# Fitting a minibinder to NrdR

On the bacterial transcriptional repressor NrdR, this binder covers a largely helical surface, where hydrophobic side chains lie among charged and polar ones. The binder has 75 residues, arranged as two helices joined by a loop.

Target sequence: MQCPHCHHNGSRVVDSRPTDDGRVIRRRRECENCGFRFTTFERVEATPLLVIKKNGAREEFNREKVLRGIIRSAEKRPVSMETMTGVVDDVENKVRSLGENEISSQVIGEYVMEQLADIDEISYIRFASVYRQFKDMHVFLNELQDMMERDKVKLAKPSAKTTHAPKRKKD

Starting binder: GVAERLYAAMARFRRFLRRMERKNQRRVERGEIEEEEIGAGNLEDEDFEEYFRLLDEVNRLLNAYLAERARRARQ

Predicted starting complex, target first:
């Protein structure tokens, strides 16, 4: 480490303390040539994390985008901003701990859903709907309608034979 | 009855979904979202609230319908 006073390359560390939640090490150094004391900060060099979207496009991981999705899902729910930011922090930590430089948006969504399921069921359901296509909802509604039509035919049409009369209609 | 209310709720939800599909298609044409993003997750806040409200209404009426159906089957 070059001394800022005399430009000598040689110093000893006289104090080291973690700062910024342990993400930075603050070191007090003393030049071996002139005795000048100075401070350095050490942090991990961050590499960009890329998110692979459903369509194959890539974008840089953006924790604010994830947070906005959670906020939208928890609208009018008893979920504090502190809780929501904690979910994003946990998800970011999990994703970065994988050691990959690319990750799918589906994996991010799955991590968020795991957290929300233990926090608020409605927020979980709302967030999970992000991964549902409208055609899946049309399929759901079509199946419901088919079931109800089968029930309606059985109830609305008495048999032509006396042994086939609907037994009763009840509210 | 419950069946008639459920049919009506399903019809309202279906109309809403079709309206949102047309709205989001216009957003794609204007470059506001990508075509692969058409779905519930890219609804604006008011539309997302209506989506949830409509789905919740269908689910409530479905639960009532199934409970009534189960009572008839036991008789």
């Amino acid at each position: 480490m070059q001394c800022p006073h005399c430009h000598h390359n040689g110093s000893r560390v006289v104090d080291s303390r973690p700062t910024d939640d342990g993400r930075v090490i603050r070191r007090r150094r003393e030049c071996e040539n002139c005795g000048f004391r100075f401070t350095t900060f050490e942090r991990v060099e961050a590499t960009p994390l890329l998110v692979i979207k459903k369509n194959g496009a890539r974008e840089e991981f953006n924790r604010e985008k994830v947070l906005r999705g959670i906020i939208r899902s928890a609208e009018k729910r008893p979920v504090s901003m502190e809780t929501m930011t904690g979910v994003v922090d946990d998800v970011e930590n999990k994703v970065r701990s994988l050691g990959e430089n690319e990750i799918s948006s589906q994996v991010i969504g799955e991590y968020v859903m795991e957290q929300l399921a233990d926090i608020d069921e409605i927020s979980y359901i709302r967030f999970a709907s992000v991964y549902r296509q409208f055609k899946d909802m049309h399929v759901f509604l079509n199946e419901l309608q088919d079931m109800m039509e089968r029930d309606k035919v059985k109830l609305a049409k008495p048999s032509a034979k006396t042994t086939h009369a609907p037994k009763r209609k009840k509210d | 009855g419950v069946a008639e209310r459920l049919y009506a709720a399903m019809a309202r939800f279906r109309r809403f979904l079709r309206r949102m599909e047309r709205k989001n298609q216009r957003r794609v044409e204007r470059g506001e979202i990508e075509e692969e993003e058409i779905g519930a997750g890219n609804l604006e806040d008011e539309d997302f609230e209506e989506y949830f409200r409509l789905l919740d209404e269908v689910n409530r009426l479905l639960n009532a319908y199934l409970a009534e159906r189960a009572r008839r089957a036991r008789q």

Every structure and binding effect here is computed, not measured. Each candidate makes swaps in the baseline, the best binder so far, and is compared with it.

## Y to M at position 7

Y7, in the binder's first helix, rests against target Q145 and M148 and hydrogen-bonds to E149. What does methionine do here?

Prediction: Computed affinity holds steady, and the baseline stays. M7 keeps the packing without the hydrogen bond, suggesting that bond is dispensable.

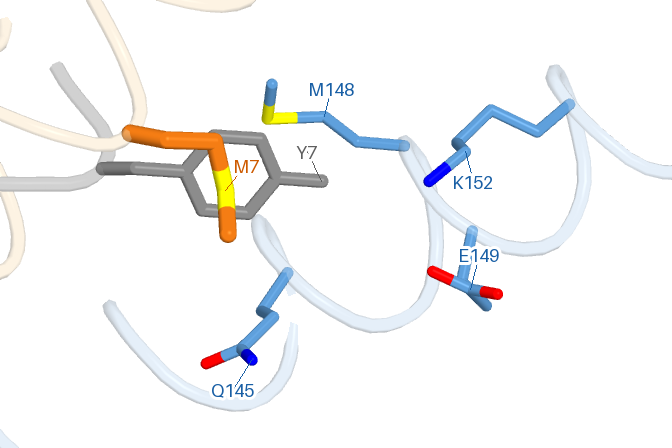
Y (gray) to M (orange) at position 7, with target Q145, M148 and E149 (blue). Each close-up shows one of several predicted models, with close polar atoms joined by dashes; the text goes by what most predictions agree on, which may be fewer bonds.

## E to H at position 49, Y to L at position 65

In the second helix, E49 has no stable partner, while Y65 lies against target M147 and M148 and hydrogen-bonds to D151. How does this pair fare?

Prediction: It underperforms in silico and is dropped. The model cannot place it reliably, so the loss of Y65's contacts is only a plausible cause.

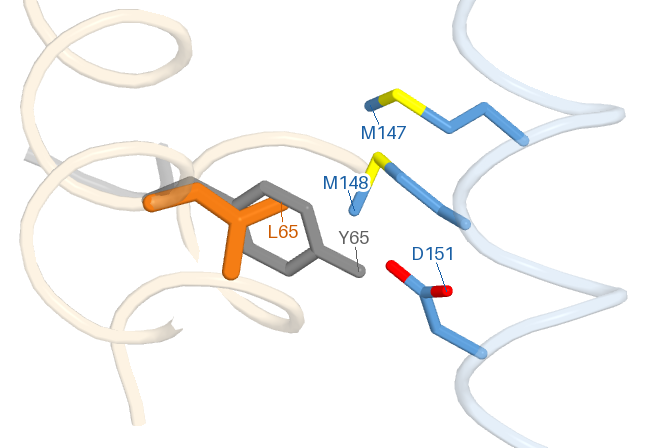
Y to L at position 65, overlaid on the baseline pose beside target M147, M148 and D151.

## L to W at position 6, F to W at position 52

First-helix L6 touches target M148, and second-helix F52 grazes target R126. What comes of two tryptophans?

Prediction: Modelled affinity is about level, so the baseline stands. W6 spans target L144, Q145 and M148, while W52 meets target R126 and V130 and hydrogen-bonds to R72's backbone. However, the binder shifts and its M10 and L62 leave target L144, perhaps cancelling the gains.

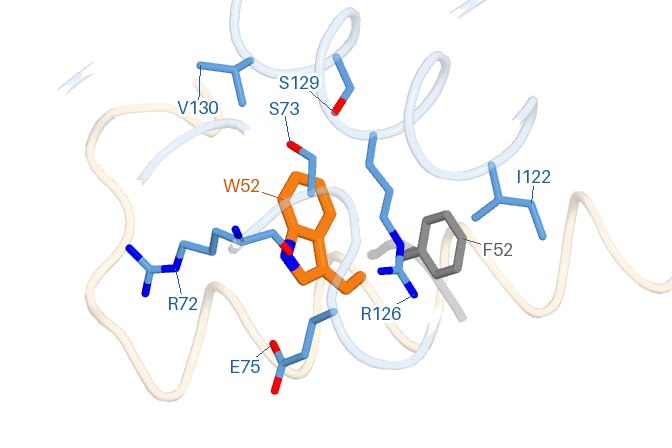
F to W at position 52, near target R72, R126 and V130.

## Y to L at position 7, R to H at position 18

Y7 contacts target Q145, M148 and E149; further along the first helix, R18 skims target H138. Do these swaps matter?

Prediction: Little changes in silico, and neither is kept. L7 retains only target M148, while H18 settles against target H138, possibly an even trade.

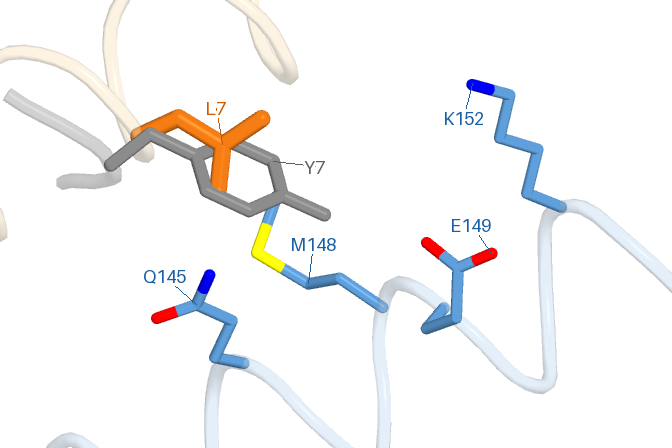
Y to L at position 7, with target Q145, M148 and E149.

## E to N at position 21, Y to L at position 65

First-helix E21 touches target F134 and hydrogen-bonds to H138. Binder Y65 engages target M147, M148 and D151. What happens when both shorten?

Prediction: Predicted affinity falls, with no dependable pose. Both rejected candidates carrying L65 cast suspicion on that swap, though neither isolates it.

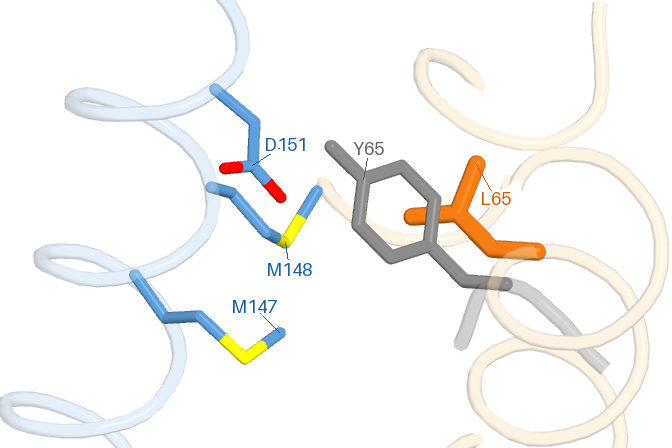
Y to L at position 65, beside target M147, M148 and D151.

## L to I at position 6, D to W at position 45

L6 leans on target M148, whereas second-helix D45 makes no lasting contact. How do isoleucine and tryptophan compare?

Prediction: The candidate underperforms the baseline in silico. Its placement is uncertain, so contacts cannot explain why.

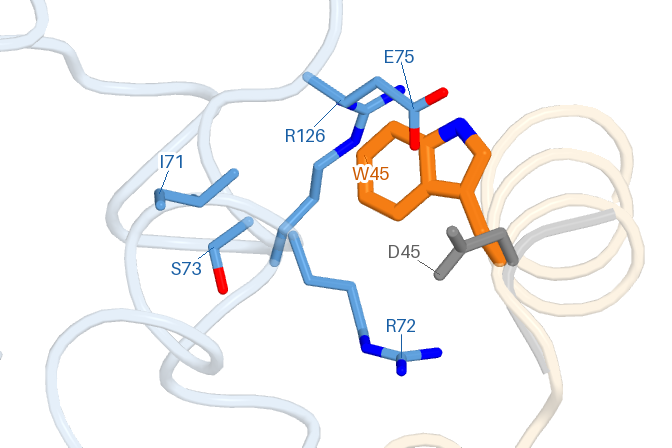
D to W at position 45, overlaid on the baseline pose near target R72, S73 and E75.

## R to W at position 14, F to K at position 48

First-helix R14 lies against target L141 and hydrogen-bonds to its backbone, N142 and Q145. Second-helix F48 brushes target R72. Where does this combination land?

Prediction: Computed affinity falls sharply, and no trustworthy pose emerges. Tryptophan probably cannot reproduce arginine's hydrogen bonds, and lysine may repel target R72.

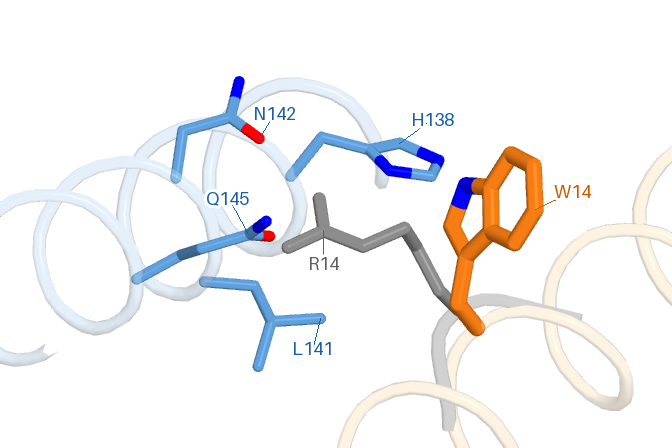
R to W at position 14, overlaid on the baseline pose with target L141, N142 and Q145.

## A to V at position 3, R to I at position 14

Early in the first helix, A3 just reaches target M148, while R14 bonds to target L141, N142 and Q145. What do branched hydrophobic replacements bring?

Prediction: They underperform in silico, leaving the binding geometry unresolved. Isoleucine's side chain cannot hydrogen-bond, a possible cause, though valine may contribute.

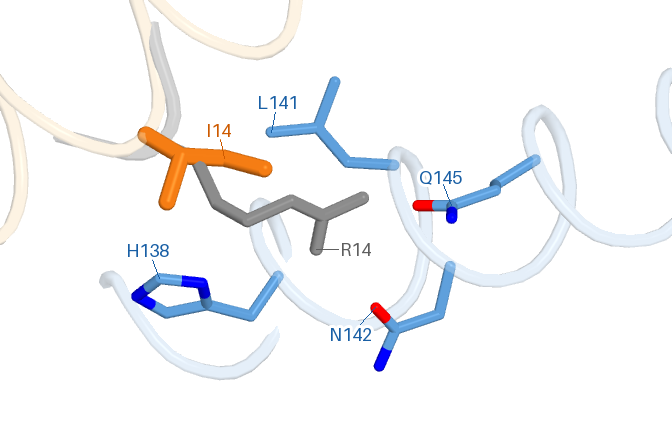
R to I at position 14, overlaid on the baseline pose with target L141, N142 and Q145.

## F to Y at position 48

Binder F48 makes only glancing contact with target R72. What difference does one hydroxyl make?

Prediction: Predicted affinity rises sharply, and Y48 enters the baseline. It packs against target R72, binder F52 meets target S73, and loop residue G41 forms a backbone hydrogen bond with target V130. The more polar ring may suit the arginine and help seat the nearby loop.

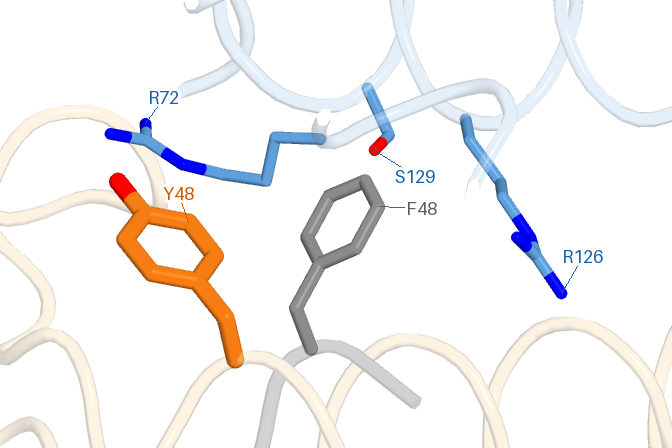
F to Y at position 48, with target R72, R126 and S129.

## A to E at position 40, D to L at position 56

The binder's loop rests A40 on target V130, and second-helix D56 forms a salt bridge with target R126. What follows from relocating a negative charge?

Prediction: Modelled affinity falls steeply. E40 hydrogen-bonds to target Q133, but L56 finds no steady partner, and the new G41 and Y48 contacts disappear. Losing these and the salt bridge probably outweighs the gains.

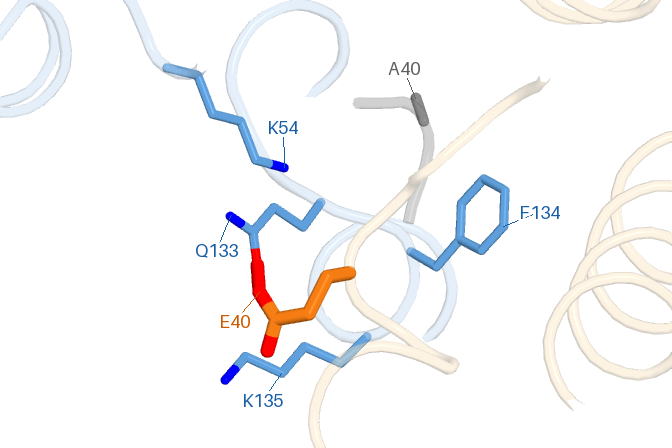
A to E at position 40 near target Q133 and F134, with the old binder overlaid on the new pose.

## M to L at position 20, L to V at position 62

First-helix M20 touches target F134, and second-helix L62 touches target L144. How do two conservative swaps perform?

Prediction: The pair underperforms in silico. Both keep their partners, but binder I38 and L43 lose target F134, hinting at a looser loop.

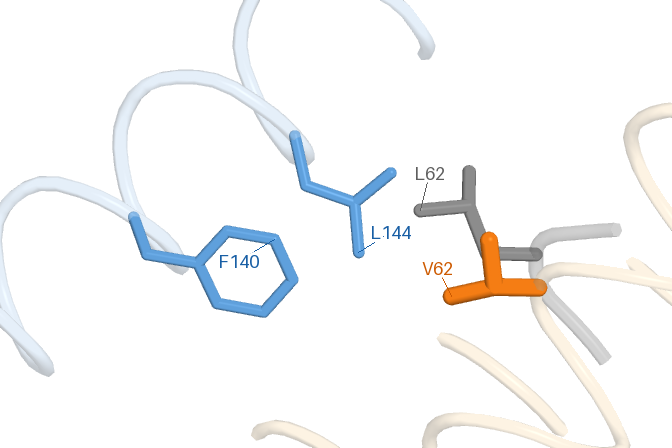
L to V at position 62, beside target F140 and L144.

## M to H at position 10, G to K at position 39

First-helix M10 nestles among target L141, L144 and Q145. The loop's G39 skirts target R132, Q133 and F134. What do polar side chains do here?

Prediction: Expected affinity falls a long way, without a credible pose. Histidine may suit the leucines poorly, or the loop may need glycine's flexibility.

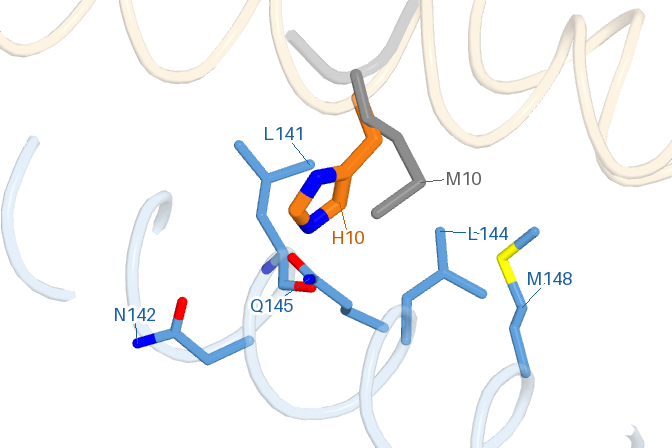
M to H at position 10, overlaid on the baseline pose among target L141, L144 and Q145.

## R to Y at position 14, E to V at position 36

R14 touches target L141 and bonds to N142 and Q145, while loop residue E36 makes a backbone hydrogen bond with target Q133. How does the binder respond?

Prediction: It underperforms badly in silico and cannot be positioned with confidence. Every replacement of R14 accompanies a decline, implicating its hydrogen bonds, though always alongside another swap.

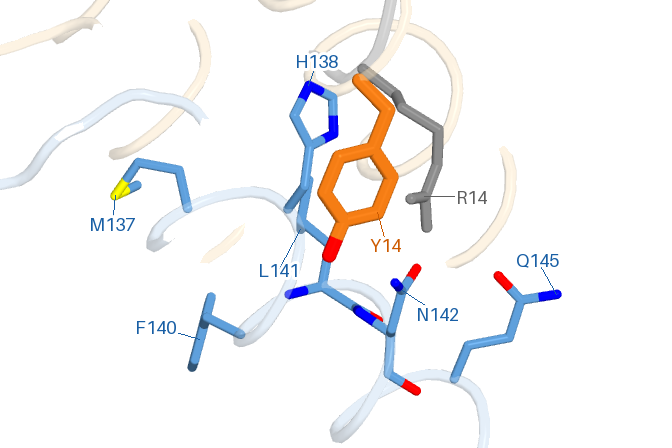
R to Y at position 14, overlaid on the baseline pose with target L141, N142 and Q145.

## Y to T at position 51

Second-helix Y51 presses against target S129 and hydrogen-bonds to it. What does a smaller hydroxyl-bearing residue do?

Prediction: Computed affinity falls. T51 scarcely reaches target S129 and F134, and binder A40 and G41 lose target V130. Threonine seems too short.

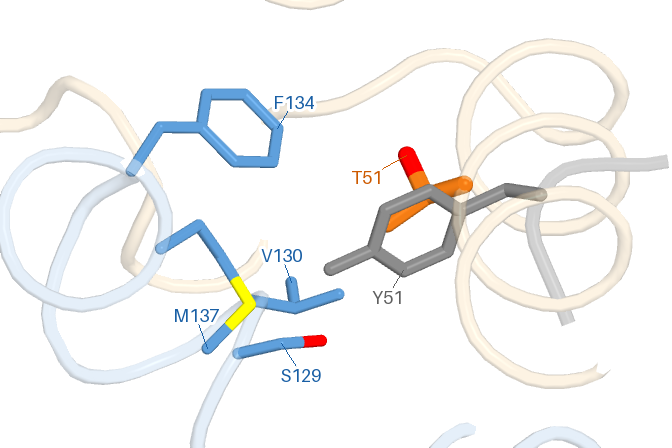
Y to T at position 51, with target S129, V130 and F134.

## L to F at position 6, N to Q at position 24

In the first helix, L6 contacts target M148 and N24 grazes target F134. What happens when both grow?

Prediction: This candidate outperforms in silico, and both swaps join the baseline. F6 covers target L144 as well as M148, while Q24 remains marginal. Broader hydrophobic packing may help, but neither swap is tested alone.

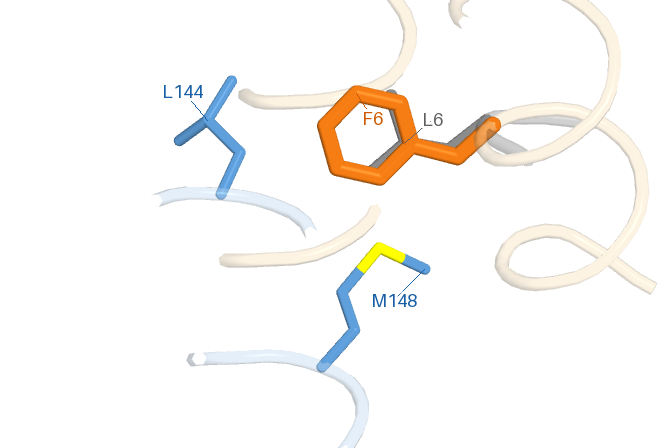
L to F at position 6, beside target L144 and M148.

## Y to R at position 7, A to P at position 40

Y7 meets target Q145, M148 and E149, and A40 sits on target V130. How do arginine and proline fare?

Prediction: Modelled affinity rises, and both are kept. R7 touches only target M148, P40 lies along target R132, Q133 and F134, and binder Q24 now packs against F134 too. Proline may stiffen the loop usefully, although some other contacts vanish and the credit cannot be divided.

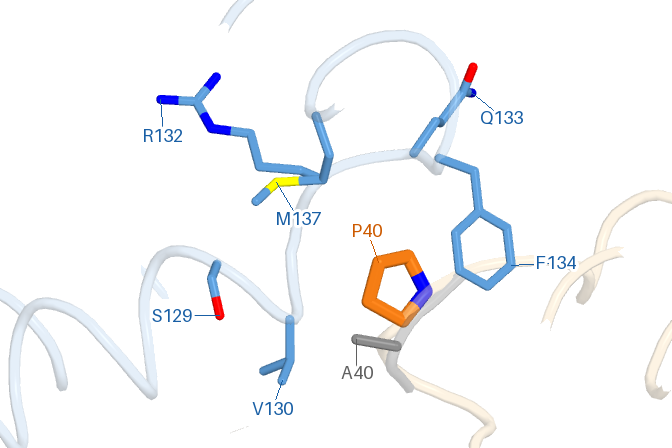
A to P at position 40, with target V130, R132, Q133 and F134.

## The resulting binder

The best design carries F6, R7, Q24, P40 and Y48, and far outperforms the start in silico, with a confidently predicted interface.

Final sequence: GVAERFRAAMARFRRFLRRMERKQQRRVERGEIEEEEIGPGNLEDEDYEEYFRLLDEVNRLLNAYLAERARRARQ

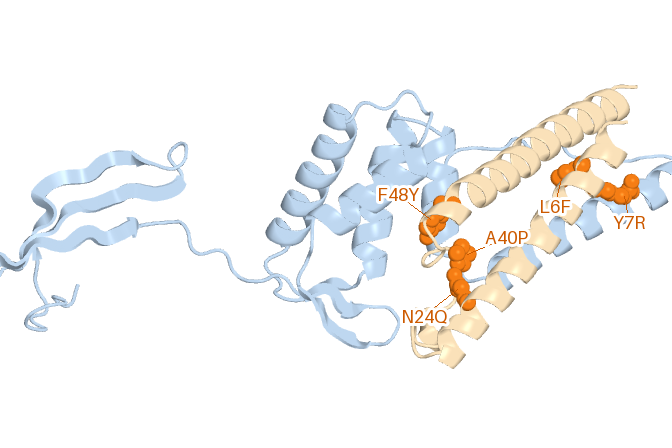
The final complex, with the target pale blue, the binder pale orange and changed side chains as orange spheres.

## What NrdR wants from a binder

The predictions favor hydrophobic cover from target F134 to M148, supplied by binder F6, M10, F13, L17, M20, L62, Y65 and L66. Around it, they favor matched polar partners: binder R14 with target N142, binder D56 with target R126, and binder Y65 and R69 with target D151.

Single swaps give the clearest evidence, supporting tyrosine at binder position 48 against target R72 and at position 51 against target S129. The favored loop lays P40 along target R132 to F134 and bonds G41 to the backbone of target V130. Binder position 7 tolerates varied side chains.

The predictions discourage shortening Y51 and, less certainly because the swaps come paired, replacing M10, R14, D56 or Y65. Extra bulk brings no predicted gain in the candidate where existing packing is lost along with it.